Refining a nanobody against a carboxypeptidase regulatory-like domain

The target was a betaproteobacterial protein containing a carboxypeptidase regulatory-like domain, and the sequence used may represent only one domain of it.

Target sequence: MSRRRVLLQAALGAAMLCLAPKDAAQPFMGQTVPVQGQLVSRNQGPVPGLTVFLLHPMLGRSMPSITDQYGRFGWVAIPLRPEAYFLEIYWGPNLVYRQAVQVMQPLTIAPIFL

The site combined loops and strands. It included the target's loop from Ser41 to Pro48, the strand residues Gly49 and Leu50, Gln69 and Tyr70, the stretch from Trp91 to Tyr97, and Phe113 and Leu114. The binder was a nanobody of 121 residues with three variable loops, CDR1, CDR2 and CDR3, numbered here sequentially along the chain.

Starting nanobody: QVQLQESGGGLVQPGGSLRLSCAASGRISGVYSTSWFRQAPGKEREFVAVALRFNDKTFYADSVQGRFTVSRDDAKNTVYLQMNSLKPEDTAVYYCAIREFGSSNRFRTYWGQGTQVTVSA

Modelled complex:
């Protein structure tokens, strides 16, 4: 039983204790911010078609963002959390990059060179 | 190592078409993409088109979207660039490139020698 669920029914209180992503939606959701970035290759042009996730240790994996023709990726609404996210980049099924990132405000991740 | 040879360039009138070919030879493993770039005199080399190997998706620079099409013939180890509705602004040396994703999680690029495309009345 969570007091936070009761608070969200009454007045929308603080975010719930971290639950698995398949649990029912939190009655109270914390704030979200946009996150974006770009994959680049030195002197080789953009890096399209790779799949990027933000993985939160408790909230799970974001929706996939697939890099565009200029290597850009992003999300409009990533929850603000004190825990670090892991930025993960996939070439097909293969993890090719992982970096811890803090999402404490709207974030433009520094260009990632592959 | 990989060697690339472009062909199919030439002189064409505005509105015309050309098909460029890029034949690859040598050992190729871990290919991420095959792409086309171009360089006009006095300008930086610019991205034109790319075909991803692993999912067959293609991407184009805004300036050529809808006019150029990249395709691949795996039996001939050849990539093509079909260029339609050519404009004088498309005049450049066209280069093909293969990007290999190596064991250090870094791209390595092999470049062809280039083929001249000239669009003029």

All structures and binding effects below were computed, and experiments might show something different. In each trial, a script made one or more swaps in the baseline, the best design up to that point, and only an improved variant replaced it. The starting nanobody had no reliable modelled position on the target.

Trial 1 made p.Gly30Leu in CDR1, where the glycine had no assignable contacts. Predicted affinity went down. The variant also lacked a dependable placement, so contacts could not explain the decline.

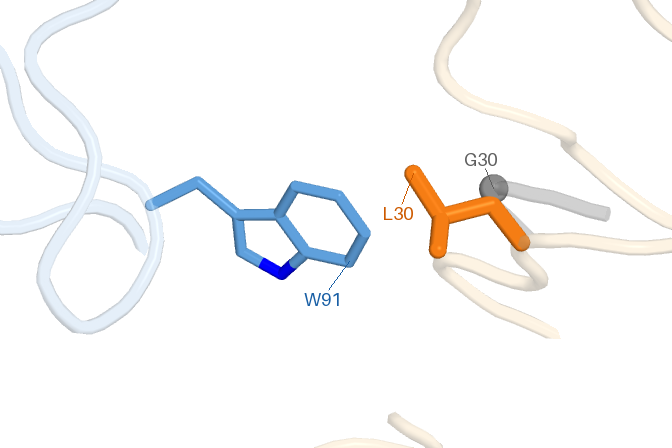
The p.Gly30Leu swap near the target's Trp91, with the old side chain gray, the new one orange and target residues blue. Throughout, dashed lines are the polar contacts of just the one model drawn; some don't hold up in repeat predictions, and the text doesn't count them.

Trial 2 combined p.Tyr32Phe/p.Thr109Ala, in CDR1 and CDR3, where neither original residue had known partners. The variant came out behind the baseline in predicted affinity. Each swap removed a hydroxyl group, but the binding arrangement stayed uncertain and neither could be blamed individually.

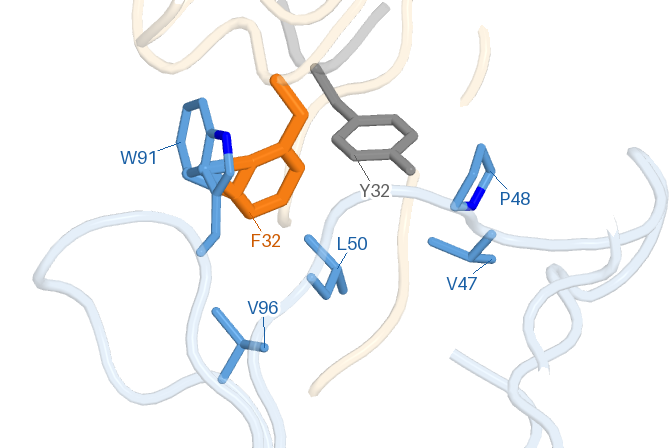
The p.Tyr32Phe swap with the target's Val47, Pro48, Leu50, Trp91 and Val96.

Trial 3 combined p.Asn55Asp/p.Thr109Gly, in CDR2 and CDR3, again at residues without known partners. The modelled complex showed improved binding, and both swaps entered the baseline. The nanobody could now be placed, with its Gly109 grazing the target's Gln44 and its Asp55 making no lasting contact. Glycine may have given CDR3 room or flexibility, although the credit could not be divided.

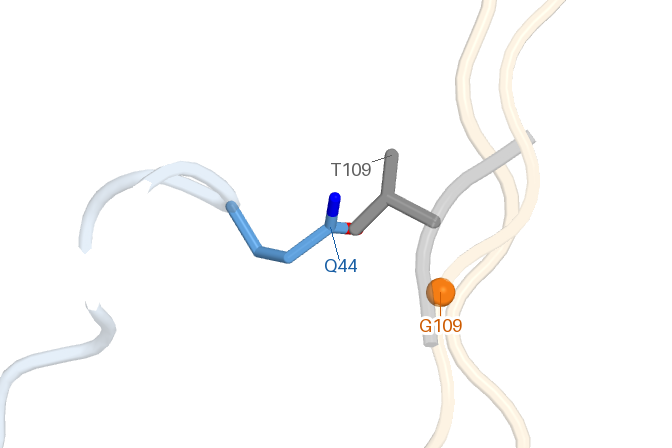
The p.Thr109Gly swap beside the target's Gln44.

Trial 4 made p.Tyr110Glu in CDR3, where the tyrosine only brushed the target's Gln44. The swap seemed to diminish predicted affinity greatly, and the nanobody's placement became unreliable. So faint a contact hardly explained the loss; the ring may instead have supported the nanobody's own loop.

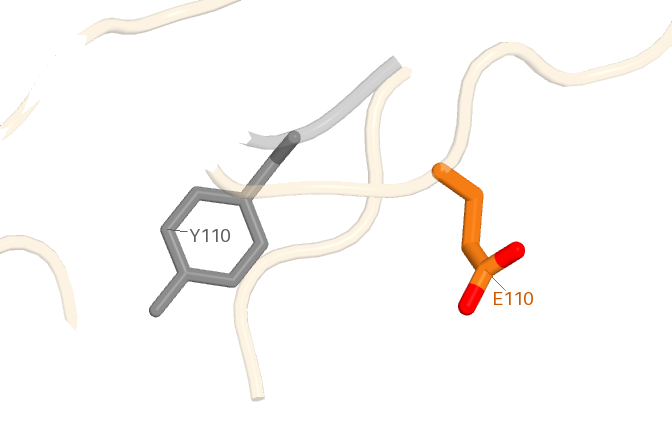
The p.Tyr110Glu swap overlaid on the earlier pose, with no target residue near enough to draw.

Trial 5 made p.Phe54Tyr in CDR2, where the phenylalanine lightly touched the target's Trp91. The binder was expected to bind far worse, and the model no longer settled on an arrangement. The only addition was a hydroxyl, which may have been too bulky or polar for this spot.

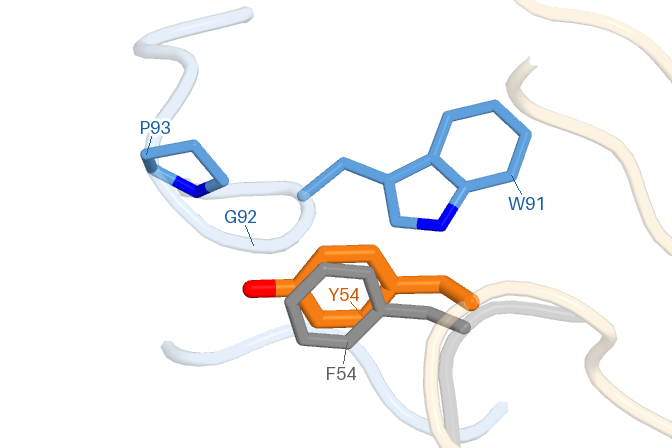
The p.Phe54Tyr swap with the target's Trp91, Gly92 and Pro93.

Trial 6 made p.Glu100Gln in CDR3, at a residue with no consistent target contact. Predicted affinity went up, and the swap was carried forward. Gln100 made no lasting contact either, but the neighboring Arg99 gained hydrogen bonds to the target's Ser41 and the backbone of Gln44 and Gly45. Arg99 gave up its bond to the target's Leu114 backbone, and the binder's Phe107 left the target's Leu50. Removing an adjacent negative charge may have freed the arginine to engage the target loop.

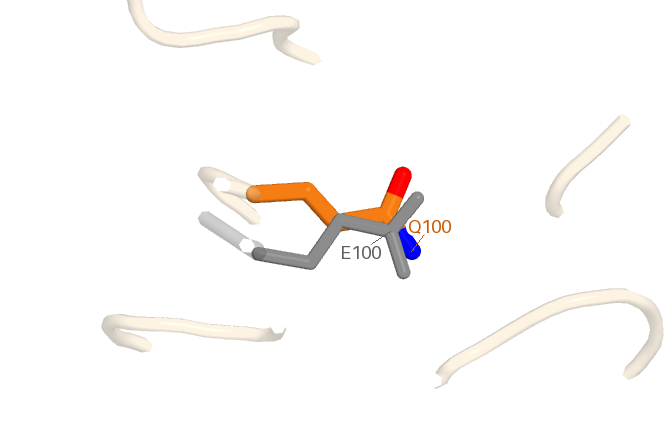
The p.Glu100Gln swap, with no target residue within drawing range.

Trial 7 made p.Tyr32Leu in CDR1. The tyrosine lay against the target's Val47 and Leu50 and hydrogen-bonded to the backbone of Pro48. The variant came out far behind in computed affinity and could not be placed reliably. Leucine kept the hydrophobic character but probably could not replace the ring's broad surface and hydroxyl.

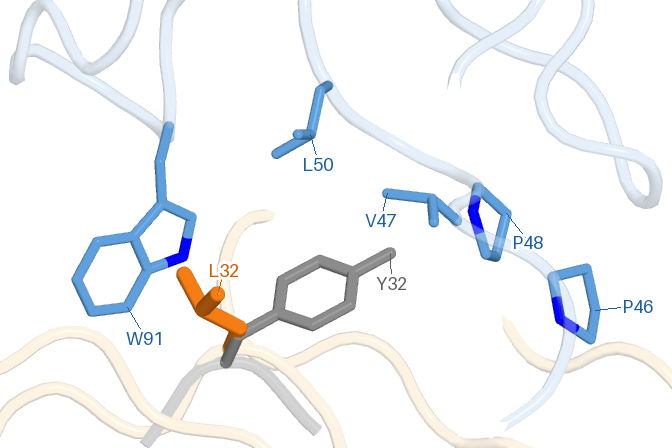
The p.Tyr32Leu swap overlaid on the earlier pose, near the target's Val47, Pro48 and Leu50.

Trial 8 made p.Tyr110Gln in CDR3, where the tyrosine still skimmed the target's Gln44. The modelled complex showed severely impaired binding and an uncertain geometry. Since neutral glutamine failed as glutamate had, loss of the ring was a likelier cause than added charge.

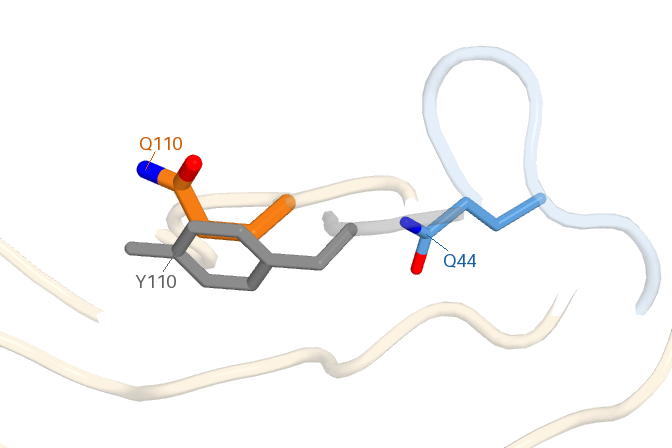
The p.Tyr110Gln swap near the target's Gln44.

Trial 9 made p.Leu52Lys in CDR2, where the leucine rested against the target's Pro48. The swap seemed to cut predicted affinity sharply, leaving no trustworthy placement. A proline ring offers a nonpolar surface, which presumably suited compact leucine better than a long, charged side chain.

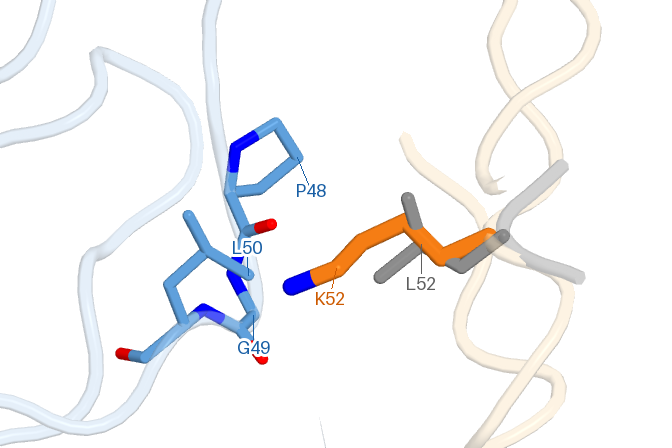
The p.Leu52Lys swap overlaid on the earlier pose, with the target's Pro48, Gly49 and Leu50.

Trial 10 combined p.Arg99Gln/p.Phe101Tyr in CDR3. The arginine hydrogen-bonded to the target's Ser41 and the backbone of Gln44, Gly45 and Pro46, and also leaned on Gln44. The phenylalanine met the target's Trp91, Val96 and Leu114. The binder was predicted to bind far worse and lost its defined position. Glutamine lacks arginine's reach and charge, while tyrosine brought a hydroxyl to a hydrophobic patch; either could have been responsible.

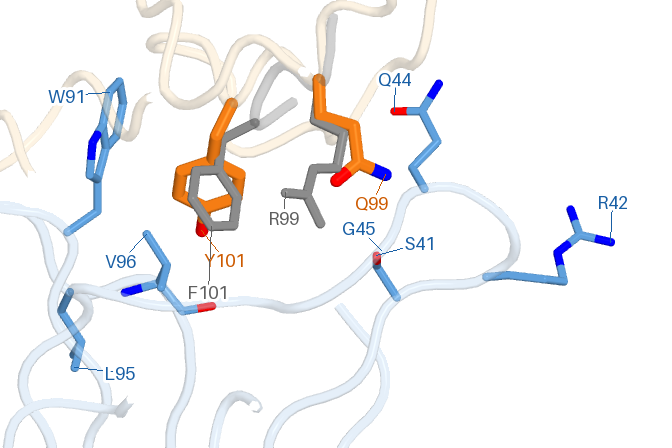
The p.Arg99Gln/p.Phe101Tyr swaps overlaid on the earlier pose, near the target's Ser41, Gln44, Gly45, Trp91 and Val96.

Trial 11 made p.Gly30Arg in CDR1, where the glycine had marginal contact with the target's Trp91. Predicted affinity rose greatly, and the variant became the baseline. Arg30 lay against Trp91, while the binder's Phe54 lost contact with that residue. The binder's Asp62 gained a hydrogen bond to the target's Tyr70, and its Gly109 backbone gained one to the target's Gln44. Arginine's flat, positive end can stack on a tryptophan ring, which may explain the gain. Leucine lacks that chemistry, though it had been tried in a different background.

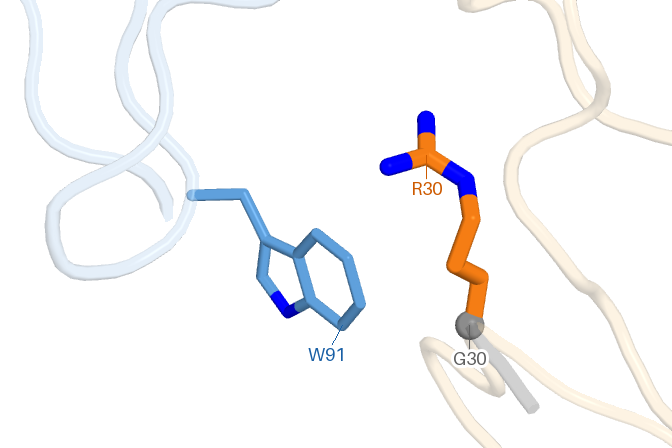
The p.Gly30Arg swap beside the target's Trp91.

Trial 12 combined p.Arg30Asn/p.Tyr32Arg in CDR1. The arginine had covered the target's Trp91, and the tyrosine had engaged its Val47, Pro48 and Leu50. The variant fell far behind in computed affinity, with no dependable placement. Asparagine was probably too short to cover the tryptophan, and arginine ill suited to the nonpolar patch, but their effects could not be separated.

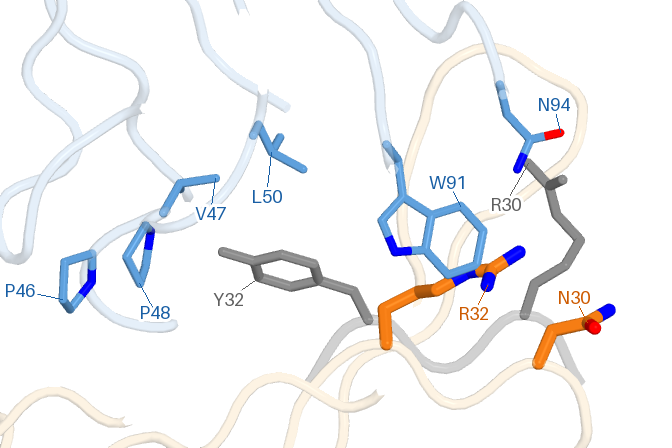
The p.Arg30Asn/p.Tyr32Arg swaps overlaid on the earlier pose, near the target's Val47, Pro48, Leu50 and Trp91.

Trial 13 made p.Arg53Ser in CDR2, at a residue without a persistent target partner. The modelled complex showed essentially unchanged binding, so the baseline stayed. Serine found no partner either, suggesting that this side chain lay outside the working interface.

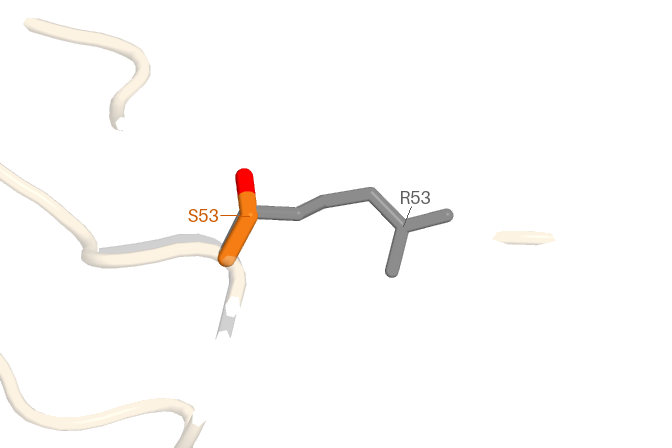
The p.Arg53Ser swap, with no target residue close enough to show.

Trial 14 combined p.Arg99Trp/p.Gly109Leu in CDR3. The arginine bonded to the target's Ser41 and its backbone from Gln44 to Pro46, and the glycine's backbone bonded to the target's Gln44. The pair seemed to diminish predicted affinity greatly, and the arrangement became uncertain. Tryptophan could hardly reproduce the arginine's network, and leucine may have crowded the loop, though neither was tested alone.

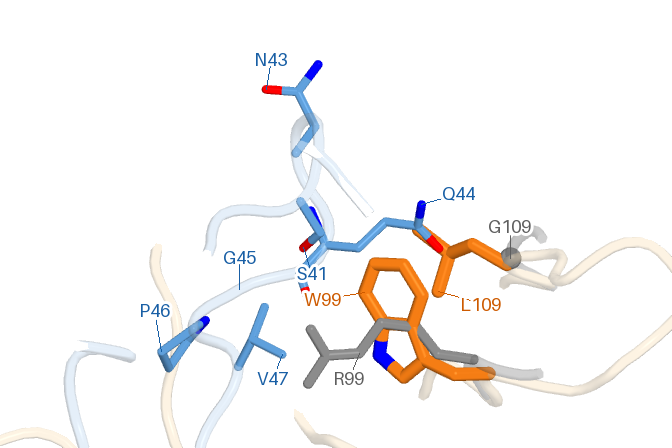
The p.Arg99Trp/p.Gly109Leu swaps overlaid on the earlier pose, near the target's Ser41, Gln44, Gly45 and Pro46.

Trial 15 combined p.Phe107Leu/p.Gly109His in CDR3. The phenylalanine touched the target's Ser41, Val47 and Leu114, and the glycine's backbone bonded to its Gln44. The binder was expected to bind worse. Leu107 kept Val47 and Leu114 but lost Ser41, while His109 both hydrogen-bonded to Gln44 and lay against it. The binder's Arg99 lost its bond to the target's Gly45, and its Arg106 left the target's Leu114. Together, the swaps may have shifted CDR3 enough to outweigh the histidine's contacts.

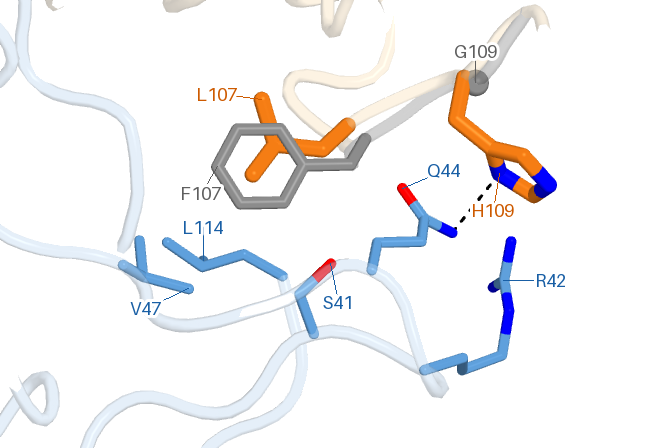
The p.Phe107Leu/p.Gly109His swaps with the target's Ser41, Gln44, Val47 and Leu114.

Trial 16 made p.Tyr32Met in CDR1, replacing the ring that met the target's Val47 and Leu50 and bonded to its Pro48 backbone. Predicted affinity dropped steeply. Methionine touched Leu50 and Trp91 but lost Val47 and the hydrogen bond. The binder's Phe54, Ile98 and Arg99 gained contacts with the target's Trp91, Gln44 and Val47, respectively, while framework residues Phe37 and Phe47 lost their hold on the target's Gln44 to Pro46. This rearrangement suggested that the tyrosine helped orient the whole nanobody.

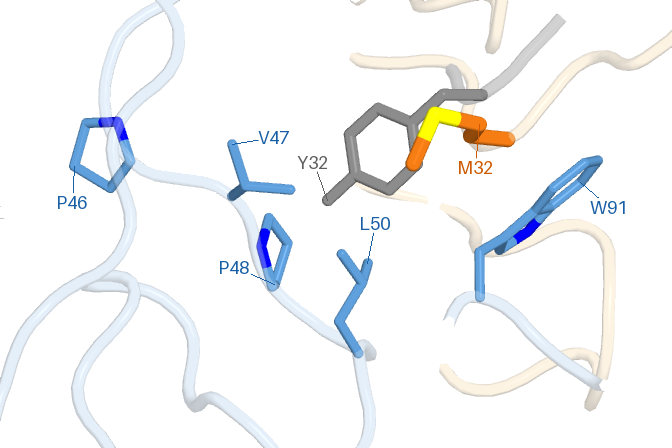
The p.Tyr32Met swap with the target's Pro46, Val47, Pro48, Leu50 and Trp91.

Trial 17 combined p.Tyr32Asn/p.Leu52Phe, in CDR1 and CDR2. Both original residues contacted the target's Pro48, and the tyrosine also met its Val47 and Leu50. The variant came out far behind in predicted affinity and had no settled position. Losing the tyrosine might have sufficed, given the earlier single swaps, so the phenylalanine's effect remained unknown.

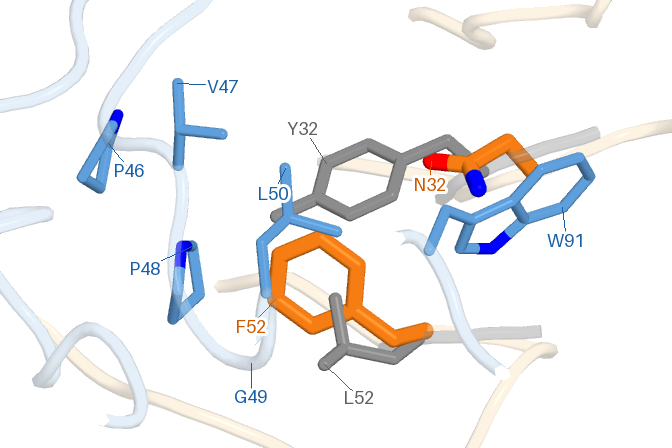
The p.Tyr32Asn/p.Leu52Phe swaps overlaid on the earlier pose, near the target's Val47, Pro48 and Leu50.

Trial 18 made p.Asp56Gly in CDR2, where the aspartate had no stable target contact. The modelled complex bound about as well as before, and the baseline was kept. Glycine also stayed clear of the target, suggesting that the side chain contributed little.

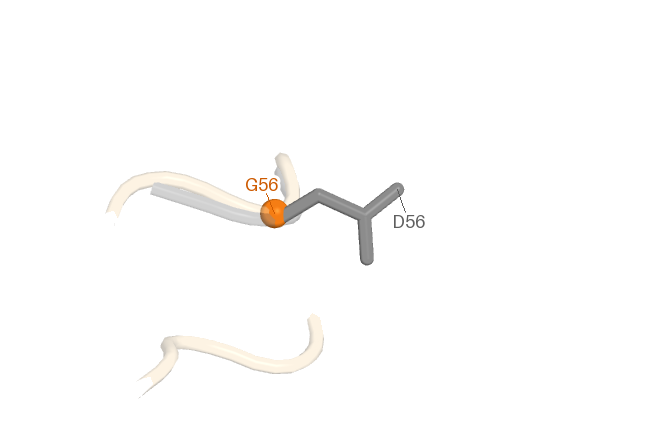
The p.Asp56Gly swap, with no target residue near enough to appear.

Trial 19 made p.Arg106Tyr in CDR3, where the arginine lay against the target's Tyr97 and Leu114. The swap seemed to weaken predicted affinity greatly. Tyrosine kept Leu114 but lost Tyr97, and the binder's Gly109 lost its backbone bond to the target's Gln44. Arginine's length and charge may have suited the aromatic partner and helped position CDR3.

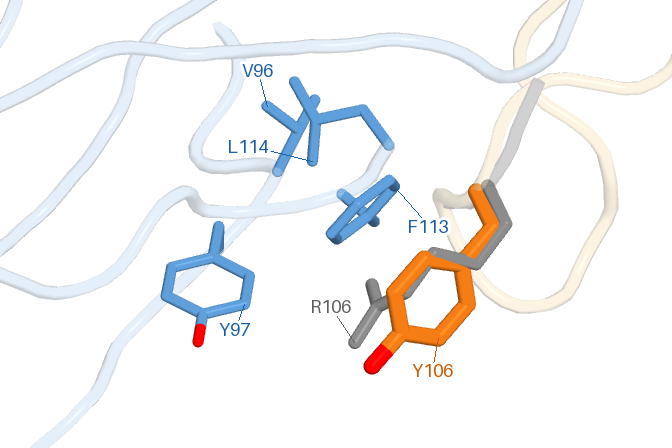
The p.Arg106Tyr swap with the target's Val96, Tyr97, Phe113 and Leu114.

The best design overall came from trial 11 and carried p.Gly30Arg/p.Asn55Asp/p.Glu100Gln/p.Thr109Gly. It was predicted to bind far better than the starting nanobody, with a confidently modelled interface.

Final nanobody: QVQLQESGGGLVQPGGSLRLSCAASGRISRVYSTSWFRQAPGKEREFVAVALRFDDKTFYADSVQGRFTVSRDDAKNTVYLQMNSLKPEDTAVYYCAIRQFGSSNRFRGYWGQGTQVTVSA

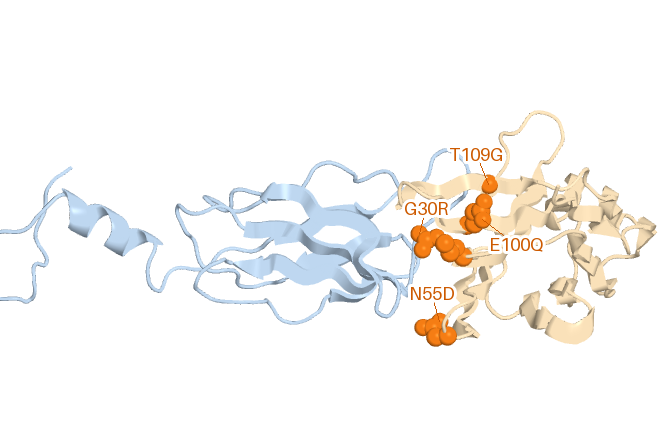
The whole final complex, with the target pale blue, the binder pale orange and side chains that differ from the start as orange spheres.

The predictions favored a binder that satisfied the target's polar loop while covering the nonpolar surfaces nearby. At the loop, the binder's Arg99 bonded to Ser41 and the exposed backbone, with neutral glutamine preferred to glutamate at position 100. The binder's Gly109 and framework residues Phe37, Phe47 and Trp111 enclosed the target's Gln44 to Pro46. Around the target's Val47, Pro48 and Leu50, the models favored Tyr32, with its ring and hydroxyl, and a nonpolar Leu52. The target's aromatic Trp91 and Tyr97 were best met by arginines at binder positions 30 and 106.

The binder's Phe54, Phe101 and Phe107 covered the target's Gly92 and Pro93, Trp91 and Val96, and Val47 and Leu114, respectively, while Phe59 and Asp62 reached the Gln69 region. The predictions argued against replacing Tyr32 or Arg106, putting lysine at 52, adding a hydroxyl at 54, or exchanging Tyr110 for a polar, nonaromatic residue. Changing Arg99 or enlarging Gly109 also looked unfavorable, although only in paired swaps. Binder positions 53 and 56 each accepted a smaller residue with no clear change in predicted binding.